Target, right handed beta helix domain-containing protein from Bacillota: MAVINVTPQMDITALIASNNVNEGDILLLEEGIYFQAVNVSKNYIRIIAKGPGVILYGKGTLSAAFTLSDVTGVAIEGIKIRHYSNNGILIESGSGNRIIDNKINNMISDGIAVVSSSGNLVWKK
Starting nanobody, the binder, numbered sequentially along its chain: QVQLQESGGGLVQAGGSLRLSCKASGISSRINLWTWYRQAPGKERELVALIDDEGDTTTVDSVKGRFTISRDNVQNTVYLEMNNLKPEDTAVYYCNAFTIRTGAEYWGQGTQVTVSS

Predicted structure:
Amino acid sequence: MAVINVTPQMDITALIASNNVNEGDILLLEEGIYFQAVNVSKNYIRIIAKGPGVILYGKGTLSAAFTLSDVTGVAIEGIKIRHYSNNGILIESGSGNRIIDNKINNMISDGIAVVSSSGNLVWKK
Amino acid sequence: QVQLQESGGGLVQAGGSLRLSCKASGISSRINLWTWYRQAPGKERELVALIDDEGDTTTVDSVKGRFTISRDNVQNTVYLEMNNLKPEDTAVYYCNAFTIRTGAEYWGQGTQVTVSS
Repeated sequence: MAVINVTPQMDITALIASNNVNEGDILLLEEGIYFQAVNVSKNYIRIIAKGPGVILYGKGTLSAAFTLSDVTGVAIEGIKIRHYSNNGILIESGSGNRIIDNKINNMISDGIAVVSSSGNLVWKK
Repeated sequence: QVQLQESGGGLVQAGGSLRLSCKASGISSRINLWTWYRQAPGKERELVALIDDEGDTTTVDSVKGRFTISRDNVQNTVYLEMNNLKPEDTAVYYCNAFTIRTGAEYWGQGTQVTVSS
């Protein structure tokens, strides 16, 4: 398990997919605004806000802040998510993911959408 | 026509304070995101602070604890309160407003802040 510090300038989707991130690692997001739609492609990744100033911002055009497709044991914690055109967080397939203590507002569709998936925990959003 | 006008810049001694304002005129849409940027001579423009329409803010580490961003939605104005100013804060400061309804981004002309030692 490694703790990887993430800045707004880093492409989180690409980082997760890279050889620098292994299952069980923690991505600790530094405060800042992230204009990104993040696809989580590995199991057991924890994505955690370092402080209250971590904002993912879709500008009304990006589809979802986080898409968890066919992954297990992923955690999304303590993040503010605003203005995505579909969902804040989309879970498609997979299982056992945790969505904890997020503030998800100003989505066109559901803040959190779960499709063909079970065993997920949503607590304090 | 939408215009952003910065004010409050100037020359100040190190350790001093300034309050920048940026007022939007000619706007009919809600401003969803206000951002302050700065550009020092010979450097790239960098983000300083932002505030969204939920009132959530972010400030860069180099000014955290010294600069505070706030907004007045009635006046369509964003503020940057700058305390304990240092010579490295010397730059032209720009405000930026973003509206989701139109996808439009607006920039001010900039205001000079000069911090002398």
Every structure and every effect on binding discussed here was computed by a structure prediction model; nothing was measured at the bench.

## Phenylalanine in place of Leu50

Problem: Leu50 sits in the binder's second loop, CDR2. If the candidate with phenylalanine in place of Leu50 were made, would it be expected to lose grip on the target?

Solution: No, its predicted grip stays about the same, and the starting design remains the current lead. Leu50 packs on the target's Ile33; phenylalanine reaches Gly32, Ile33 and Ile55. But binder Asn32 loses its backbone hydrogen bond to target Tyr57, and binder Asp52 loses its salt bridge with target Arg82. A likely reading is that the wider apolar contact and the lost polar ones roughly cancel.

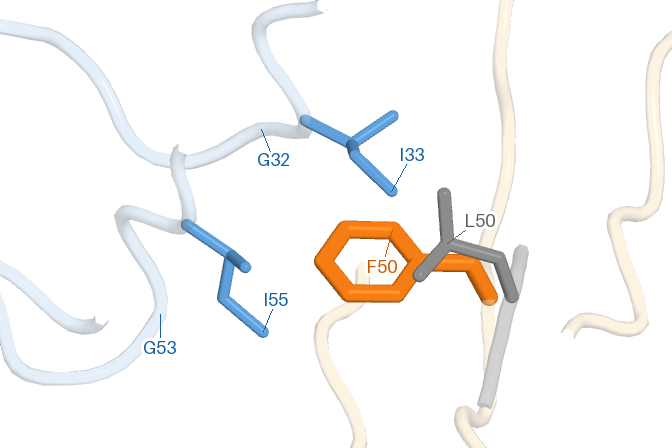
Phenylalanine in place of Leu50, with the old side chain in gray, the new one in orange and target residues Gly32, Ile33, Gly53 and Ile55 in blue. Here and below, any dashes link polar atoms that lie close in one sampled model; the description keeps to bonds found in a majority of the models.

## Valine in place of Leu33, tryptophan in place of Phe98

Problem: One mutation falls in CDR1, the other in CDR3. Is the pair expected to increase the affinity of the binder for the target?

Solution: No; a large decrease is expected, and the current lead stays. In the lead, binder Leu33 packs on target Ile33 and Phe35, while binder Phe98 lies against target Lys59. With both mutations the model finds no placement it trusts, so there are no new contacts to read. Valine is smaller than leucine and may fill the apolar patch less well, but the two mutations came together and the blame cannot be divided.

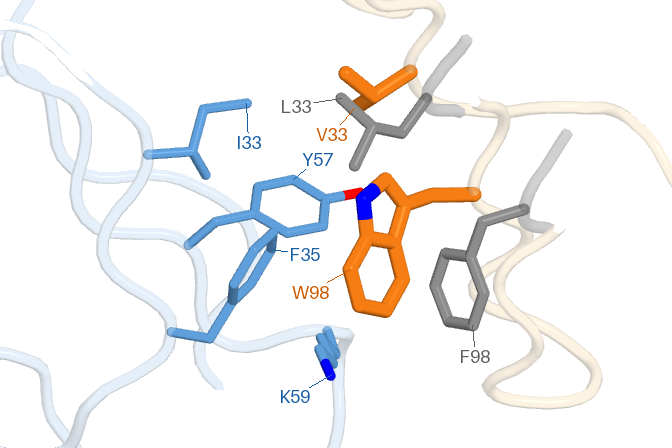
Valine in place of Leu33 and tryptophan in place of Phe98, shown with target residues Ile33, Phe35, Tyr57 and Lys59.

## Tyrosine in place of Ile100

Problem: Ile100 lies in CDR3. Say what tyrosine in its place is predicted to do to the interaction with the target.

Solution: It loosens the predicted interaction greatly, and the current lead is unchanged. Ile100 packs on three target residues, Tyr57, Lys59 and His83. Once tyrosine replaces it, the model no longer settles on a reliable pose. Tyrosine is bulkier and carries a polar hydroxyl, so it probably does not fit the space that isoleucine fills.

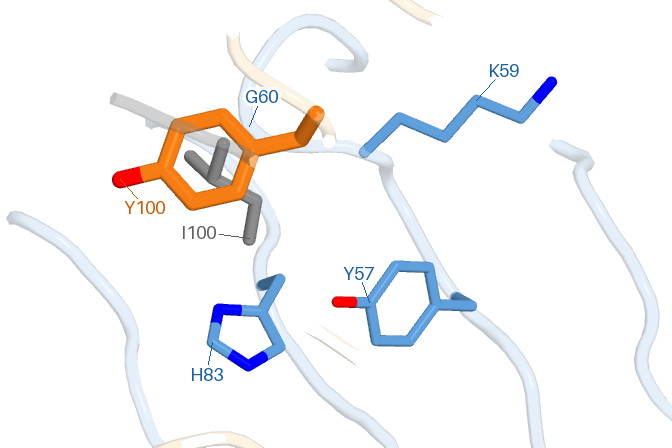
Tyrosine in place of Ile100, shown with target residues Tyr57, Lys59, Gly60 and His83.

## Aspartate in place of Asn32

Problem: Asn32 belongs to CDR1. If the candidate with aspartate in place of Asn32 were made, would it be expected to lose grip on the target?

Solution: Yes, its predicted grip loosens plainly, and the current lead stays. The backbone of Asn32 hydrogen-bonds to target Tyr57; aspartate makes only slight contact there. Binder Asp53 picks up a hydrogen bond to Tyr57, while binder Asp52 loses its salt bridge with target Arg82. Is that the explanation? Not a full one: phenylalanine at position 50 cost the same two contacts without a predicted penalty. The contacts leave this result partly unexplained.

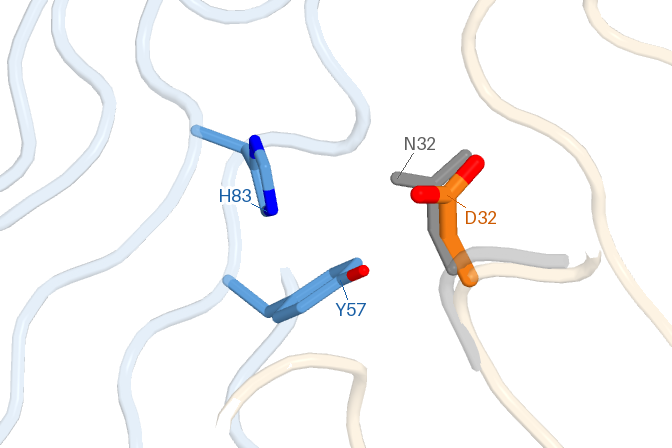
Aspartate in place of Asn32, shown with target residues Tyr57 and His83.

## Serine in place of Asp52, proline in place of Asp53

Problem: These two neighbors sit in CDR2. Is changing both expected to increase the affinity of the binder for the target?

Solution: No; a large decrease is expected, so the current lead stays. Asp52 forms a salt bridge with target Arg82, and Asp53 hydrogen-bonds to and packs on target His83. The model gives no dependable pose for the double mutant. Serine and proline both lack a negative charge, which probably weakens the match to positive Arg82, though the pair does not show which mutation matters more.

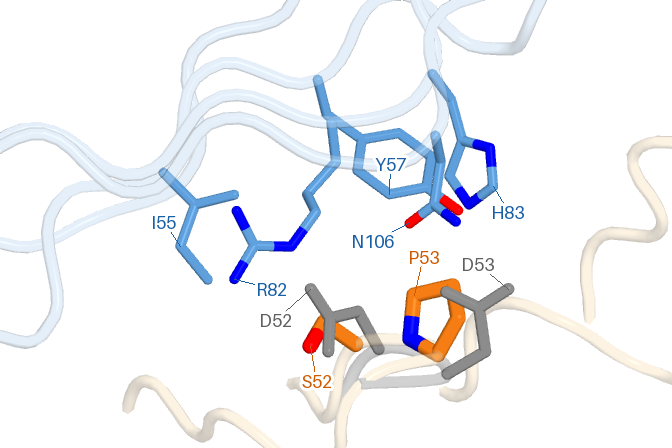
Serine in place of Asp52 and proline in place of Asp53, laid onto the earlier design's pose, with target residues Ile55, Tyr57, Arg82, His83 and Asn106.

## Glutamine in place of Glu54 and of Glu105

Problem: One glutamate is in CDR2, the other in CDR3. Say what replacing both with glutamine is predicted to do to the interaction with the target.

Solution: It tightens the predicted interaction, and this candidate becomes the current lead. Glu54 packs on target Arg82 and Asn105 and hydrogen-bonds to target Asn106; Gln54 keeps only packing on Asn106. Glu105 has no steady contact, and Gln105 lightly touches target Phe35 and Lys59. The binder also shifts: its Leu47 now packs on target Gly32 and Ile33, and its Leu50 adds Ile55. That extra apolar contact may outweigh what is lost, including a salt-bridge partner's packing, binder Asp56 on target Lys80. Which glutamine deserves the credit is still open.

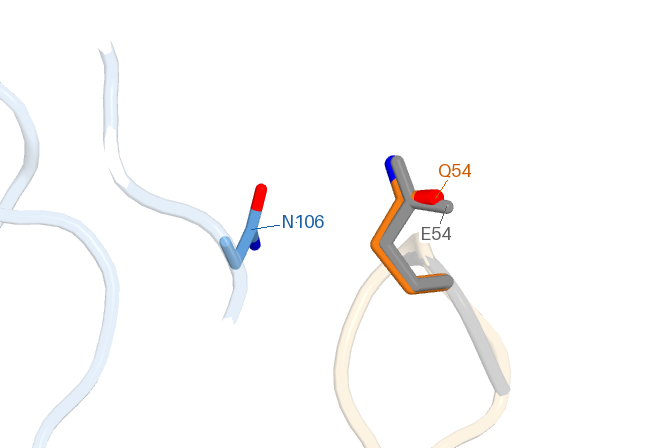
Glutamine in place of Glu54, with the old binder laid onto the new pose, and target residue Asn106.

## Tyrosine in place of Thr35

Problem: Thr35 is at the CDR1 end of the interface. If the candidate with tyrosine in place of Thr35 were made, would it be expected to lose grip on the target?

Solution: Yes, its predicted grip loosens plainly, and the current lead stays. Thr35 packs on target Ile33, whereas tyrosine only grazes target Phe35. The pose moves again: binder Leu33 gains Ile33 and Phe35, but Leu47 loses Gly32 and Ile33, and Leu50 loses Ile55. Tyrosine is much larger than threonine, and its bulk probably disturbs the packing that the lead relies on.

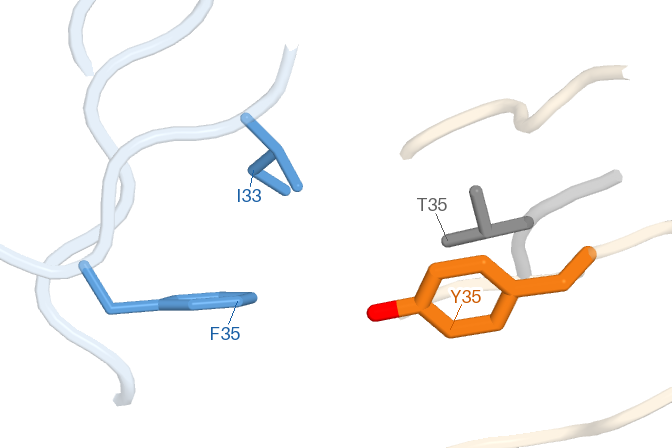
Tyrosine in place of Thr35, shown with target residues Ile33 and Phe35.

## Tyrosine in place of Leu33

Problem: We return to Leu33 in CDR1, which in the current lead packs against target Tyr57. Is tyrosine in its place expected to increase the affinity of the binder for the target?

Solution: No; a large decrease is expected, and the current lead stays. The model offers no trustworthy pose for this candidate, so no new contact can be described. Tyrosine is larger and more polar than leucine, and probably suits this apolar position poorly.

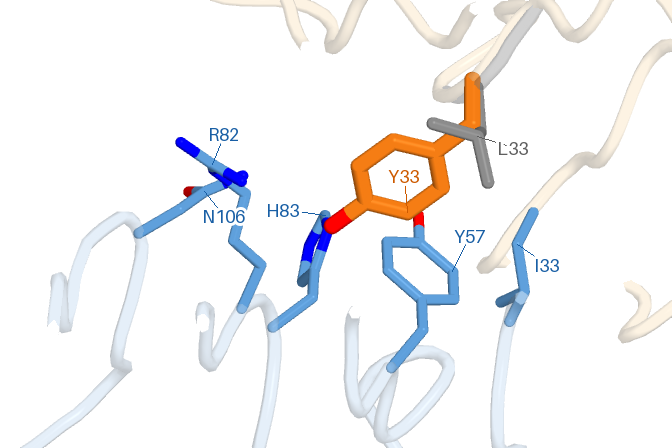
Tyrosine in place of Leu33, laid onto the earlier design's pose, with target residues Ile33, Tyr57, Arg82, His83 and Asn106.

## Glutamate in place of Gln105

Problem: This mutation restores the original CDR3 residue while leaving Gln54 alone. Say what it is predicted to do to the interaction with the target.

Solution: It loosens the predicted interaction greatly, and the current lead stays. Gln105 had only light contact with target Phe35 and Lys59; Glu105 has none that lasts. Binder Leu47 and Leu50 lose the apolar contacts that came with the earlier shift, while Gln54 gains packing on target Arg82 and Asn105. So, beside Gln54, glutamine at 105 clearly matters to the prediction. The lost leucine packing is a plausible cause, but why one charge should move the pose is not visible in the contacts.

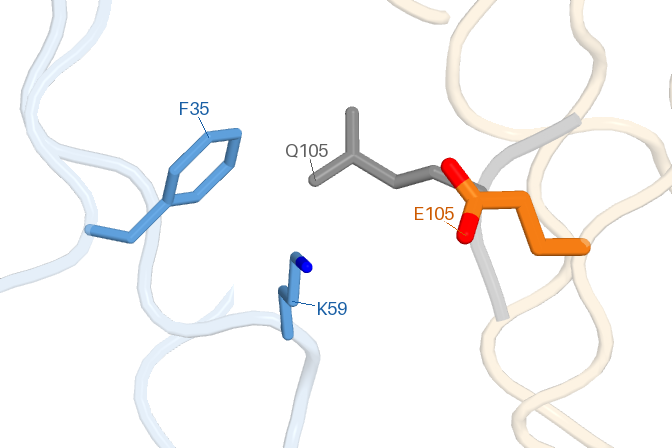
Glutamate in place of Gln105, shown with target residues Phe35 and Lys59.

## Aspartate in place of Gln54

Problem: Back in CDR2, if the candidate with aspartate in place of Gln54 were made, would it be expected to lose grip on the target?

Solution: No, its predicted grip tightens, and it becomes the current lead. Gln54 packs on target Asn106; Asp54 instead forms a salt bridge with target Arg82. Nearby, binder Asp52 gains contacts with Tyr57 and Arg82, while binder Asp53 gives up a hydrogen bond to Asn106. The likely reason is charge: aspartate is negative, arginine positive, and glutamine neutral.

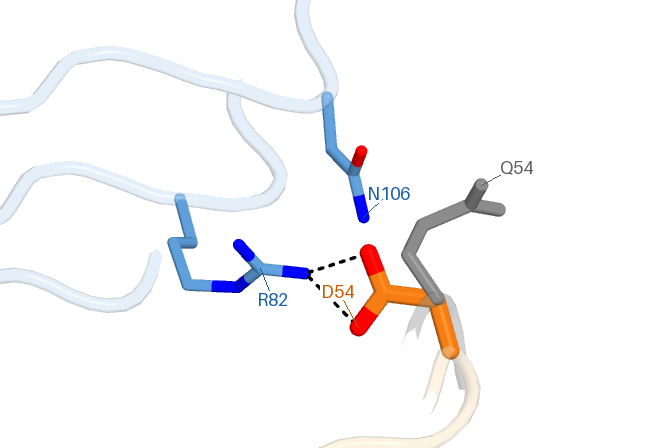
Aspartate in place of Gln54, shown with target residues Arg82 and Asn106.

## Glutamine in place of Gly103

Problem: Gly103 sits in CDR3 without a steady target contact. Is glutamine in its place expected to increase the affinity of the binder for the target?

Solution: Yes, an increase is expected, and this candidate becomes the current lead. The side chain of Gln103 hydrogen-bonds to the backbone of target Lys59, at the small cost of binder Asp52's packing on Tyr57. Glycine has no side chain to offer such a bond, which probably accounts for the gain.

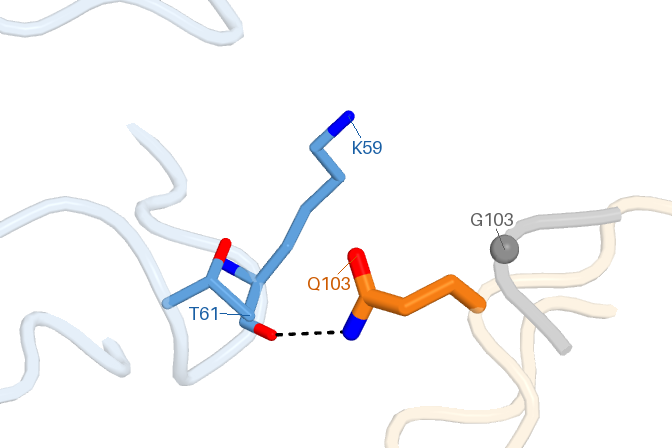
Glutamine in place of Gly103, shown with target residues Lys59 and Thr61.

## Glutamate in place of Asp53

Problem: The charge stays and the side chain grows longer. Say what this CDR2 mutation is predicted to do to the interaction with the target.

Solution: It loosens the predicted interaction plainly, and the current lead stays. Glutamate keeps the hydrogen bond to target His83. The losses are next door: binder Asp52 gives up its hydrogen bonds to Tyr57 and His83 and its packing on Arg82. The extra length probably crowds this neighbor.

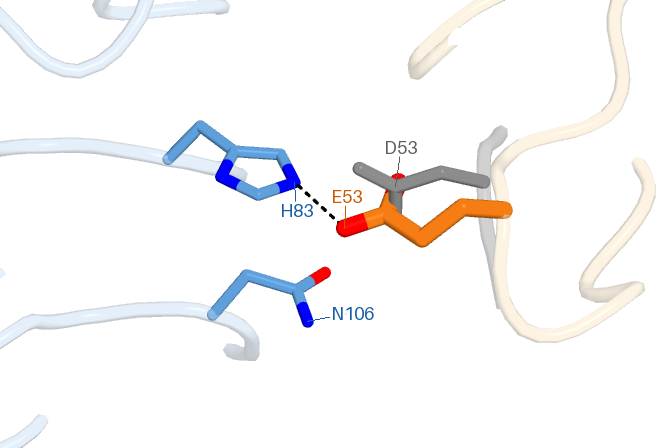
Glutamate in place of Asp53, shown with target residues His83 and Asn106.

## Serine in place of Asp52, tyrosine in place of Asp56

Problem: Both mutations remove an acid from CDR2. If this candidate were made, would it be expected to lose grip on the target?

Solution: Yes, its predicted grip loosens greatly, and the current lead stays. Asp52 has a salt bridge with target Arg82; Ser52 keeps just a hydrogen bond to it. Asp56 has salt bridges with target Lys80, Arg82 and Lys103; Tyr56 only packs on the first two. Losing two negative charges beside three positive residues is the likely cause, shared between the mutations.

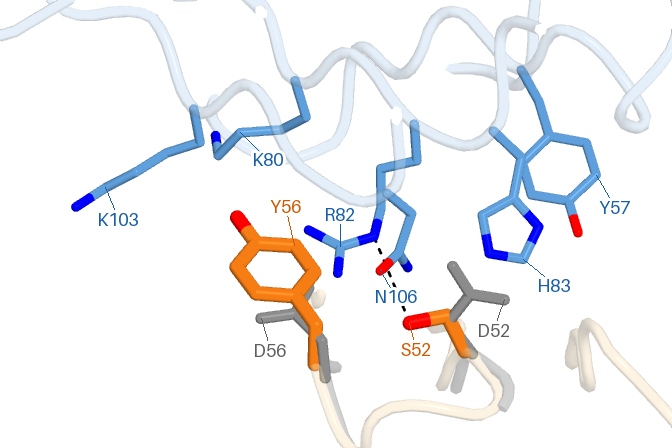
Serine in place of Asp52 and tyrosine in place of Asp56, shown with target residues Tyr57, Lys80, Arg82, His83, Lys103 and Asn106.

## Proline in place of Thr58

Problem: Thr58 closes the CDR2 stretch. Is proline in its place expected to increase the affinity of the binder for the target?

Solution: No; a large decrease is expected, and the current lead stays. Thr58 packs on target Gly53 and hydrogen-bonds to target Lys80. Proline packs on Ile55 and Lys80 instead, and binder Asp52 loses its hydrogen bonds to Tyr57 and His83. Proline's side chain cannot hydrogen-bond, which probably explains part of the loss.

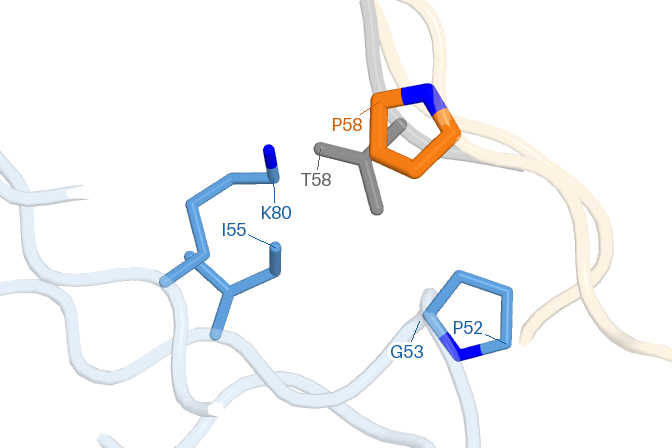
Proline in place of Thr58, shown with target residues Pro52, Gly53, Ile55 and Lys80.

## Glycine in place of Thr35, asparagine in place of Asp56

Problem: One mutation trims CDR1, the other neutralizes an acid in CDR2. Say what the pair is predicted to do to the interaction with the target.

Solution: It loosens the predicted interaction greatly, and the current lead stays. Thr35 packs on target Ile33, and Asp56 holds the salt bridges with Lys80, Arg82 and Lys103. The model reaches no reliable pose for the pair. Asparagine has no charge to pair with those residues, and glycine no side chain to pack, so either could contribute.

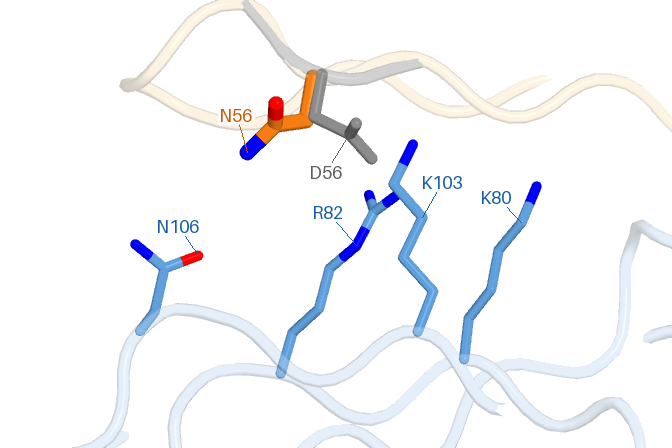
Asparagine in place of Asp56, shown with target residues Lys80, Arg82, Lys103 and Asn106.

## What this target wants from a binder

The best design is the lead that carries Asp54, Gln103 and Gln105, and its predicted binding is far stronger than the starting design's: QVQLQESGGGLVQAGGSLRLSCKASGISSRINLWTWYRQAPGKERELVALIDDDGDTTTVDSVKGRFTISRDNVQNTVYLEMNNLKPEDTAVYYCNAFTIRTQAQYWGQGTQVTVSS

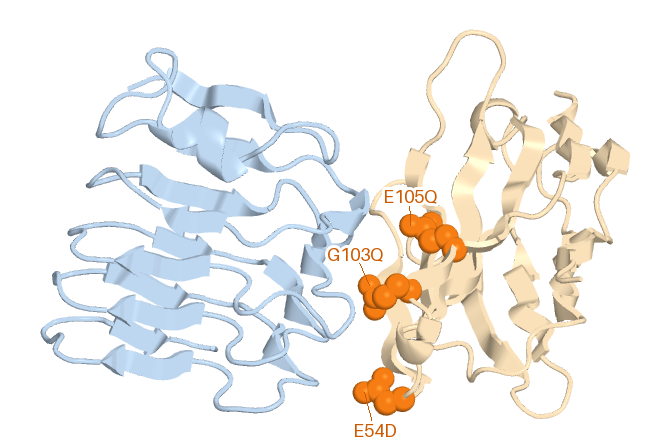
The whole final complex, with the target in pale blue, the binder in pale orange and the side chains that differ from the start as orange spheres.

What do the predictions favor? First, acids in CDR2, facing the target's positive Lys80, Arg82 and Lys103. Asp54 is the clearest case, since it beats glutamine on its own. Asp52 and Asp56 look important too, but they were only ever changed alongside something else. At 53, aspartate is favored over the longer glutamate.

Second, compact apolar side chains against Ile33, Tyr57 and their surroundings. Leucine at 33 and isoleucine at 100 are both favored over tyrosine. Position 50 is more forgiving: leucine and phenylalanine came out about even in the starting design. Threonine at 35 is favored over tyrosine; glycine there was tried only in a pair.

Third, well-placed polar side chains. Gln103 reaches the backbone of Lys59, and Thr58 hydrogen-bonds to Lys80, a role proline cannot fill. Gln105 is favored over glutamate, at least beside Gln54, and Asn32 over aspartate, though the contacts do not fully explain either.

So the predictions advise against removing the CDR2 acids, forcing tyrosine into the tight apolar positions, or assuming that any added negative charge will help.